A binder for this site on an alphaproteobacterial response regulator faces a mixed chemical problem. It must cover proline-containing loops, pair with exposed backbone groups, and suit both an acidic helix and the largely nonpolar end of the chain.

Target sequence: MAGQTAPPLRLQNVRVLLVEDESLIGMLLELAFVEAGATVIGPLSQLEDAVLAAQEDSFDVAVLDVDLNGKDAYPAADVLEDRGIPFVFHTGHGTKRELRASYPTAPVIKKPTPPEEIITQLAKLV

Starting nanobody (VHH) sequence: QVQLVESGGGLVQPGRSLRLSCAASGYTSDFNIAAWYRQAPGKQRELVASIYRKGYSIYADSVKGRFTISRDNGKNTVYLQMNSLKPEDTAVYYCNVNGRRYWGQGTQVTVSS

Folding the sequences together gives this model.
């Protein structure tokens, strides 16, 4: 045997912070990310929890919903920017232009988007 | 303590090329994200290009197809190849790594006939 028989999963050994306030969407994304080989922190639905996790936890990439129960997720995004941690916005809210102006290095993925496309985007960032 | 040093700027004629370099020192790990920004007189600093660890890159619309960002594996160095330069590319170019914390001093690029 040559030692390796299969390539690693697309998010193998990737830790993902998932911030999403809709429980069904959060569950579907969590399941998809785990099937892709990731460890998921979250889904976190409250802004305060997202900010604490962004500040304190060890992870490689984040997925942020912009609207968390009527609050903007920008405080968490600002922490990620300050720490230099890659992230994407996953949102049905706001315009790509406004997010790109404030967070020019963060891709914006509009809802709805199949989890496979989100996984593809995350794999590019890590 | 991270220090960033940009180099490679200068005065060139329209249609010519320049290659900018950004060397980081005092850093203990690979960049997650590196970027080049530019600021023309009287304008706000704007993103020119960014690059992630595996080479995924994002470009401003105004430079797509003309500029290429790259990074050297195993060296903490980021490059910007600027081809087909135009007068509107005239600006101070700044290197940035890992978000908003670490910036270079900037290097002047002037494109004039």
């Amino acid at each position: 045997m040559a030692g390796q028989t299969a390539p690693p999963l697309r998010l193998q050994n990737v830790r993902v912070l998932l911030v999403e306030d809709e429980s069904l969407i959060g569950m579907l994304l969590e399941l998809a990310f785990v099937e892709a080989g990731a460890t998921v922190i979250g889904p976190l639905s409250q802004l305060e929890d997202a900010v604490l996790a962004a500040q304190e936890d060890s992870f490689d990439v984040a997925v942020l919903d912009v609207d968390l129960n009527g609050k903007d997720a920008y405080p968490a995004a600002d922490v990620l920017e300050d720490r230099g941690i890659p992230f994407v916005f996953h949102t049905g809210h706001g315009t790509k232009r406004e997010l790109r102006a404030s967070y020019p290095t963060a891709p914006v993925i509009k809802k709805p988007t199949p989890p496979e496309e989100i996984i593809t985007q995350l794999a590019k960032l890590v | 303590q991270v220090q960033l040093v940009e180099s490679g700027g200068g005065l060139v004629q329209p249609g010519r090329s320049l290659r900018l370099s950004c060397a980081a020192s005092g850093y203990t790990s690979d960049f997650n994200i590196a970027a080049w920004y530019r600021q023309a007189p009287g304008k706000q600093r704007e993103l020119v290009a960014s690059i992630y660890r595996k080479g995924y890159s994002i470009y401003a619309d105004s430079v797509k197809g003309r500029f290429t960002i790259s990074r050297d594996n195993g060296k903490n160095t980021v490059y910007l190849q600027m081809n087909s330069l135009k007068p509107e590319d005239t600006a101070v170019y700044y290197c940035n790594v890992n978000g908003r914390r670490y910036w270079g001093q900037g290097t002047q690029v002037t494109v004039s006939s």

Numbering runs sequentially along each chain and follows no antibody scheme. However plausible they look, all structures and binding effects here are computed, not measured.

Initially, the binder's CDR1 loop meets target Gly84, Pro86 and Thr105, CDR2 reaches from Thr105 to target Lys124, Leu125 and Val126, and Arg100 in CDR3 forms salt bridges with target Asp78 and Glu81. Each design alters the baseline, the best binder so far.

## Design 1: Position 33

I33T is predicted to weaken binding greatly. In CDR1, Ile33 rests against target Pro86 and Thr105, whereas the variant has no reliable binding pose. A smaller, more polar threonine probably covers this patch less well.

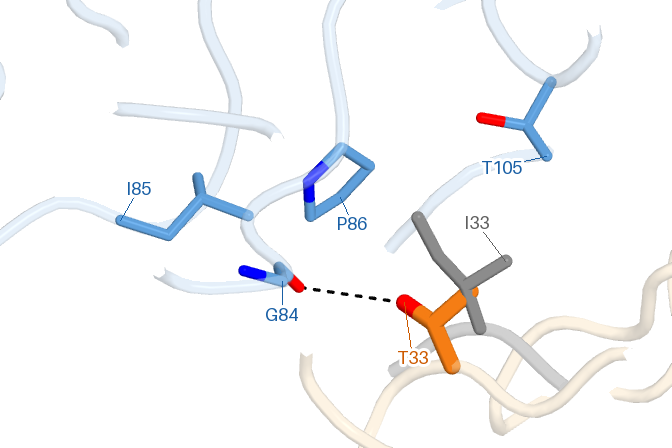
I33T near target Pro86 and Thr105, with the old side chain gray, the new one orange and target residues blue. Only one of the repeated predictions is pictured each time, with dashes for its possible hydrogen bonds; the text goes by what most predictions agree on, which may be fewer bonds.

## Design 2: Positions 33, 58 and 99

With I33L, I58Q and G99Y, predicted affinity falls sharply. Leucine reshapes the side chain covering target Pro86 and Thr105, while the other substitutions replace residues that only graze the target. No dependable pose emerges, and the causes cannot be separated.

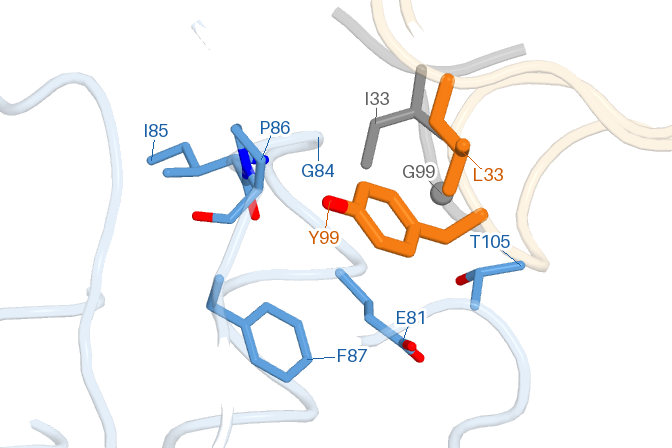
G99Y and I33L near target Glu81, Gly84, Pro86 and Thr105.

## Design 3: Positions 58 and 99

I58M with G99N leaves predicted affinity about unchanged. Met58 reaches target Pro107, and Asn99 lies against target Glu81 and hydrogen-bonds to Thr105. However, binder Arg100 loses its salt bridges, which may cancel those gains. The starting design remains the baseline.

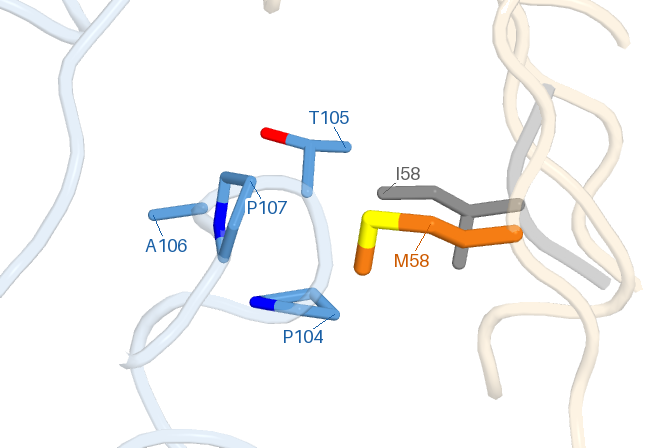
I58M near target Thr105 and Pro107.

## Design 4: Positions 50 and 52

S50K plus Y52F gives a much poorer predicted binder, with no credible pose. Binder Tyr52 contacts target Pro86 and Leu125 and hydrogen-bonds to the Thr105 backbone. Phenylalanine lacks the hydroxyl for such bonding, and a long, charged lysine may not fit where Ser50 meets Thr105. Either could be responsible.

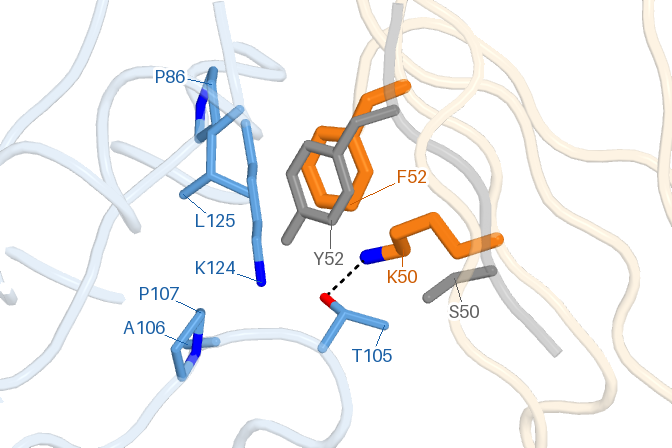
Y52F and S50K near target Pro86, Thr105 and Leu125.

## Design 5: Positions 52, 98 and 99

Together, Y52D, N98D and G99R are predicted to weaken binding severely. Aspartate removes the ring lying against target Pro86 and Leu125, while two new charges enter CDR3 near target Glu81. Without a trustworthy pose, the individual effects stay unknown.

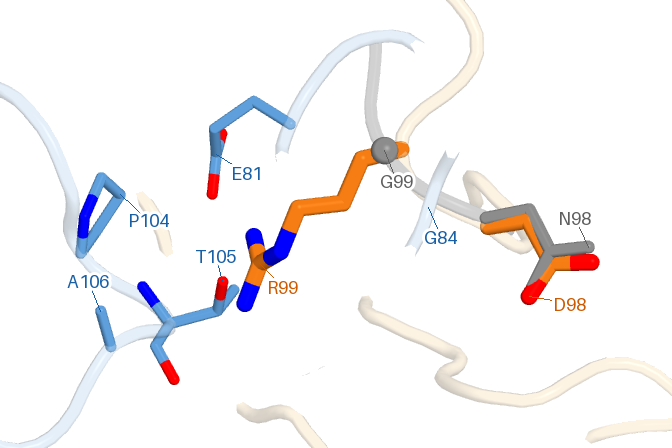
G99R and N98D, overlaid on the baseline's pose, near target Glu81 and Gly84.

## Design 6: Position 56

Predicted affinity drops steeply with Y56E. In CDR2, Tyr56 lies against target Lys124 and Leu125, but glutamate keeps only the lysine contact, while binder Ile58 settles against target Thr105. A broad ring apparently suits this helix end better than a complementary charge.

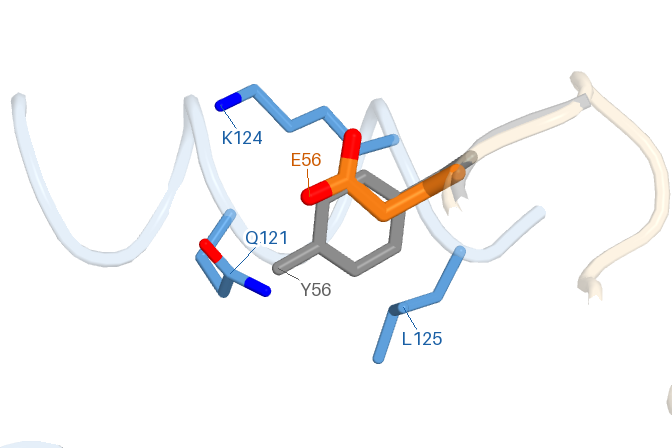
Y56E near target Lys124 and Leu125.

## Design 7: Positions 54 and 58

K54S with I58M makes little difference to predicted binding. Where Lys54 leans on target Val126, Ser54 hydrogen-bonds to the backbones of target Lys124 and Val126. Met58 makes no lasting contact. The new bonds bring no net gain here, and neither substitution is kept.

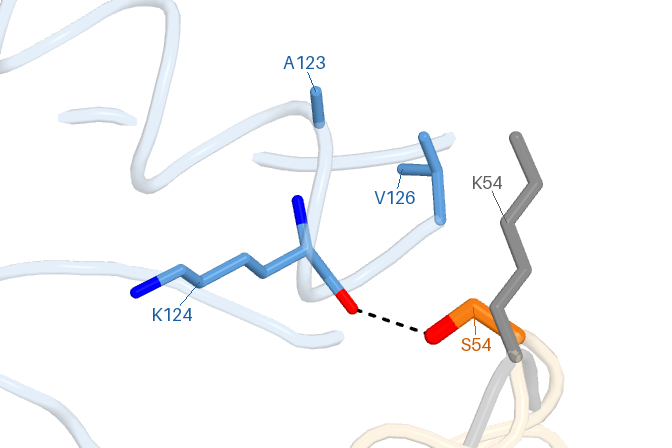
K54S near target Lys124 and Val126.

## Design 8: Positions 57 and 99

S57T with G99L is predicted to strengthen binding. Position 57 stays off the target, but Leu99 fits against target Glu81 and Gly84, which glycine only brushes. Binder Arg101 gains contact with target Asp82 and Arg83, and Ile58 with Thr105, although Ile33 leaves Pro86. Fuller CDR3 packing is a plausible cause, and both substitutions enter the baseline.

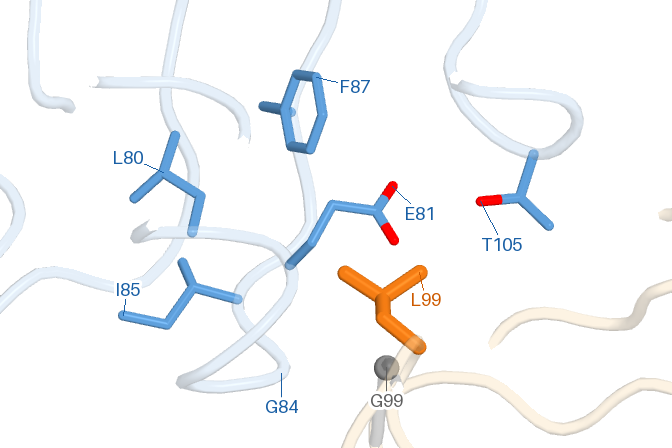
G99L near target Glu81, Gly84 and Ile85.

## Design 9: Position 98

N98D yields a better predicted binder and is carried forward. Asparagine and aspartate both only skim target Glu81 and Gly84, so the contacts do not explain the gain. The result does suggest that this substitution was not the main liability in design 5.

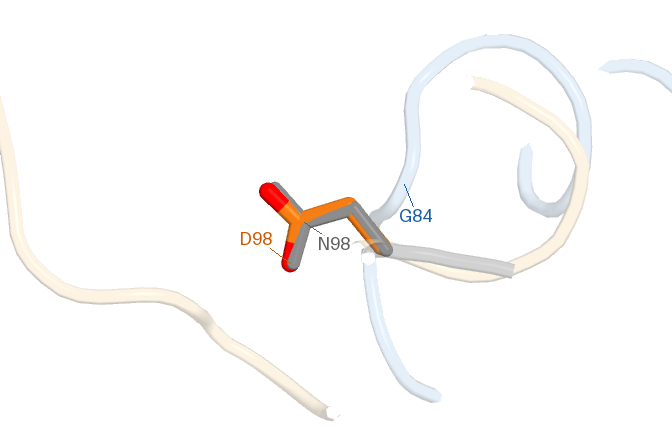
N98D near target Gly84.

## Design 10: Positions 54 and 99

K54H and L99Y make predicted affinity fall heavily, leaving no reliable pose. Rings replace the lysine beside target Val126 and the leucine against target Glu81 and Gly84. Tyr99 also appears in design 2 and may be too bulky, but it is never tested alone.

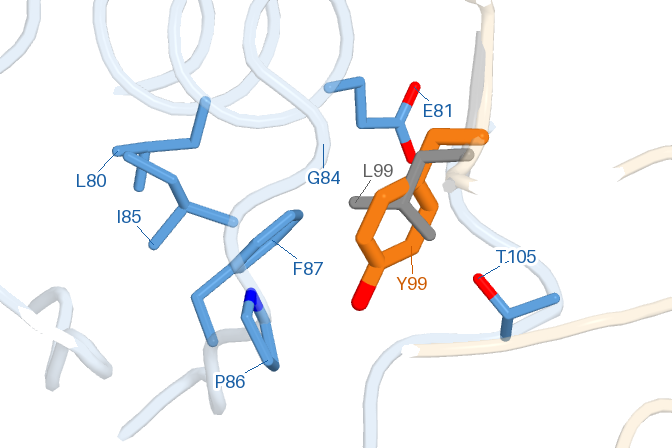
L99Y near target Glu81, Gly84 and Ile85.

## Design 11: Position 101

R101W is a far poorer predicted binder. In CDR3, Arg101 runs along target Asp82, Arg83 and Gly84, while the tryptophan variant finds no convincing pose. A flexible, charged side chain probably suits this polar helix end better than a rigid double ring.

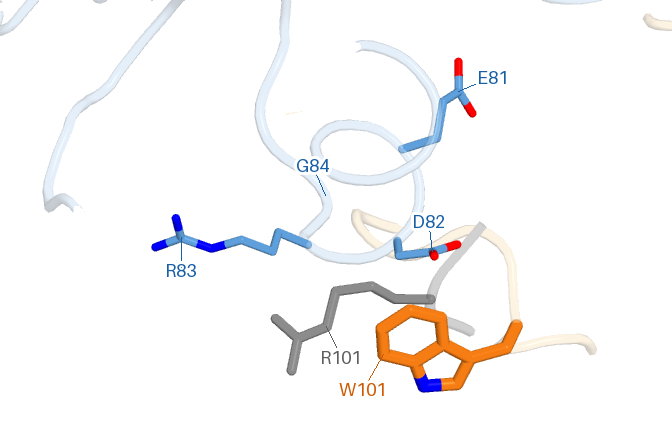
R101W, overlaid on the baseline's pose, near target Asp82, Arg83 and Gly84.

## Design 12: Position 54

K54W is predicted to weaken binding substantially. Tryptophan keeps lysine's contact with target Val126 and adds a hydrogen bond to its backbone, while binder Leu99 gains target Ile85. These contacts do not account for the loss, a reminder that more contacts need not mean a better design.

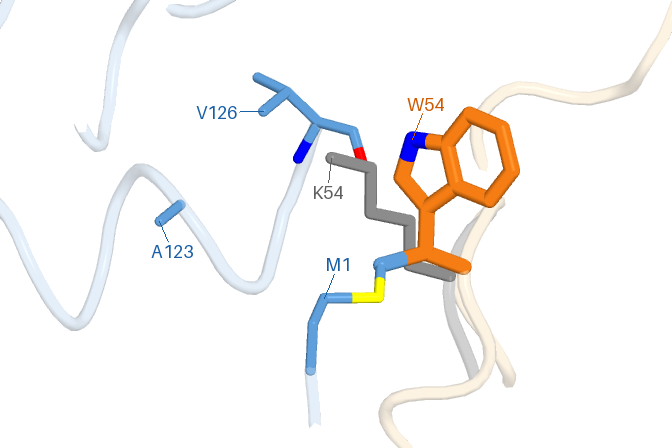
K54W near target Ala123 and Val126.

## Design 13: Positions 29, 30 and 54

Predicted affinity rises with S29G, D30I and K54S, and all three join the baseline. The CDR1 positions make no persistent contact before or after. Ser54 again bonds to the backbones of target Lys124 and Val126, and also nestles against Lys124. Binder Leu99 gains target Ile85 and Arg100 bonds to the target's Ser102 backbone, while Tyr56 loses Leu125. Since K54S brings no net gain in design 7, serine cannot take sole credit.

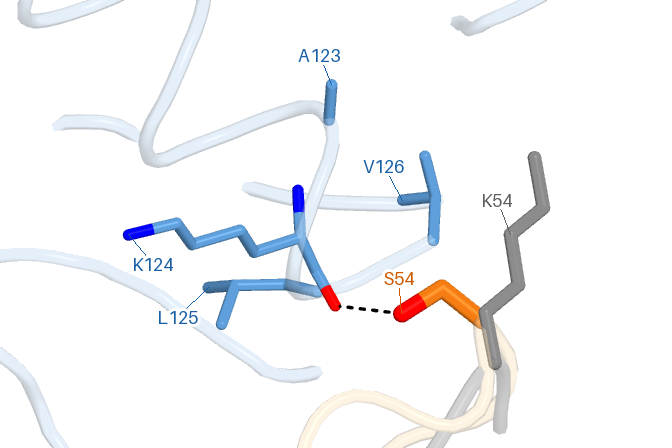
K54S near target Lys124, Leu125 and Val126.

## Design 14: Position 99

L99G lowers predicted affinity. Leucine's packing against target Glu81, Gly84 and Ile85 dwindles to a light touch on the first two, and binder Arg100 loses its salt bridge to Glu81. This reversal isolates leucine's value: it probably both fills space and steadies its neighbor.

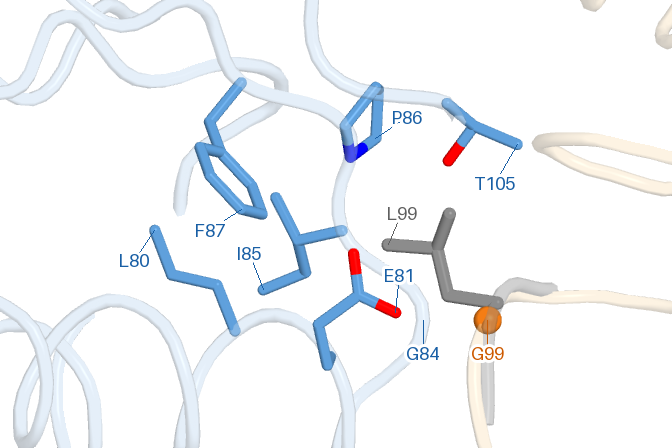
L99G near target Glu81, Gly84 and Ile85.

## Design 15: Positions 52 and 54

Y52Q with S54L is predicted to weaken binding markedly, and no dependable pose remains. Glutamine removes the ring against target Leu125, and leucine's side chain cannot hydrogen-bond to the target's Lys124 backbone as serine can. Either change could disturb CDR2.

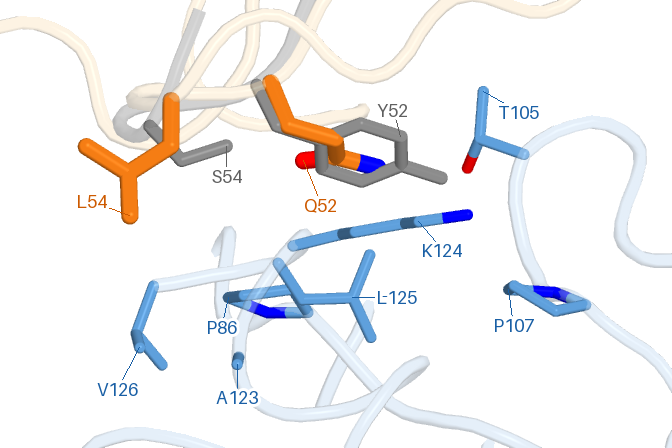
Y52Q and S54L near target Thr105, Lys124, Leu125 and Val126.

## Design 16: Positions 33 and 99

Combining I33V and L99G produces a poorer predicted binder. The shorter valine loses isoleucine's contact with target Thr105, while Gly99 repeats the packing and salt-bridge losses of design 14. Because L99G is already unfavorable alone, valine's share is unclear.

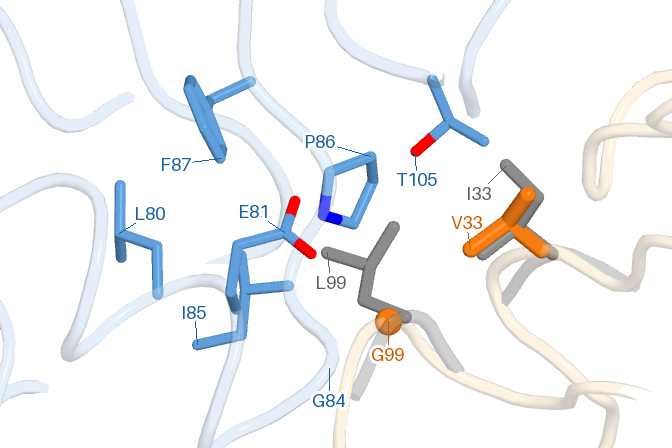
L99G and I33V near target Glu81, Gly84, Ile85 and Thr105.

## Design 17: Positions 50, 98 and 100

Under S50N, D98W and R100K, predicted affinity plunges and the pose becomes uncertain. Larger side chains arrive beside target Thr105 and Gly84. Lysine keeps the positive charge but lacks the branched, hydrogen-bonding tip of Arg100, which engages target Asp78, Glu81 and Ser102. Any of the three could contribute.

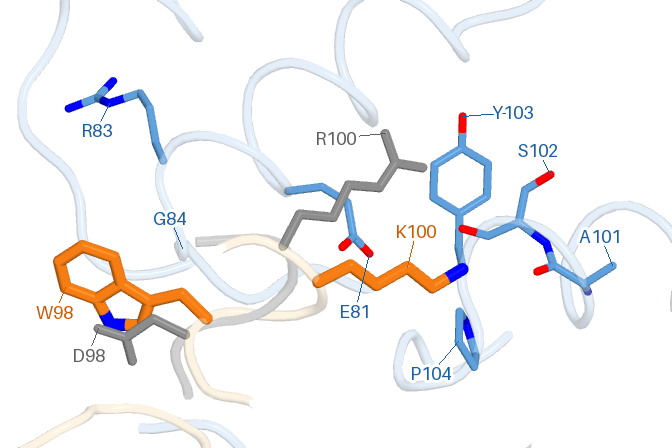
R100K and D98W, overlaid on the baseline's pose, near target Glu81, Gly84 and Ser102.

## Design 18: Positions 33, 99 and 100

I33S, L99N and R100A together give a much poorer predicted binder. Ser33 loses target Thr105. Ala100 keeps its packing and backbone bond with target Glu81 but forfeits the salt bridges and the Ser102 bond, and binder Arg101 leaves target Gly84. Asn99 adds hydrogen bonds to the target's Leu80 and Ile85 backbones, apparently too little to compensate.

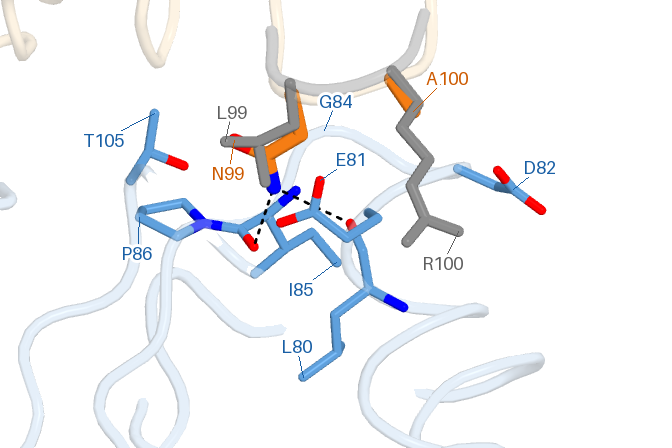
L99N and R100A near target Leu80, Glu81, Gly84 and Ile85.

## What this target wants

Design 13 is the best overall, a far better predicted binder than the starting nanobody. It carries S29G, D30I, K54S, S57T, N98D and G99L.

Final sequence: QVQLVESGGGLVQPGRSLRLSCAASGYTGIFNIAAWYRQAPGKQRELVASIYRSGYTIYADSVKGRFTISRDNGKNTVYLQMNSLKPEDTAVYYCNVDLRRYWGQGTQVTVSS

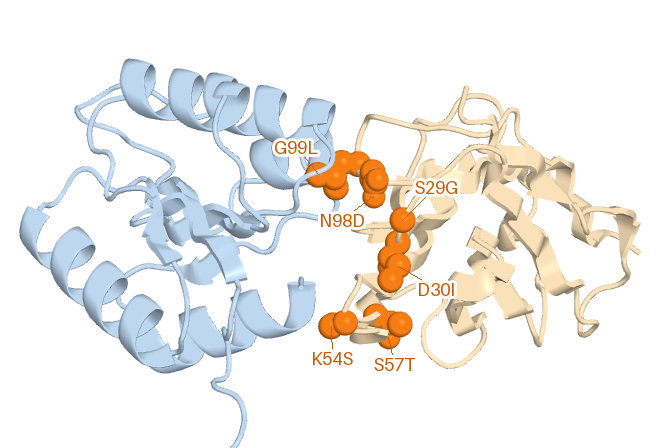
The final complex, with the target pale blue, the binder pale orange and side chains that differ from the start as orange spheres.

In CDR3, the predictions favor a medium-sized nonpolar leucine at 99 against target Glu81, Gly84 and Ile85, aspartate at 98, and arginine at 101 along the helix end. Arg100 supplies the salt bridges to target Asp78 and Glu81, though it is never changed alone.

Elsewhere, they favor keeping binder Ile33 against target Thr105, Tyr56 against Lys124, and Tyr52 between the Thr105 backbone and Leu125, the last supported only by combined substitutions. A small, polar serine at 54 pairs with the target's terminal backbone. Binder Asn32 at target Gly84 and Pro86, and framework Tyr37 and Leu47 at Pro104, also contribute contacts but are untested.

The predictions argue against tryptophan at binder positions 54 or 101, glutamate at 56, threonine at 33 and glycine at 99. They also discourage trading nonpolar packing or salt bridges for extra hydrogen bonds.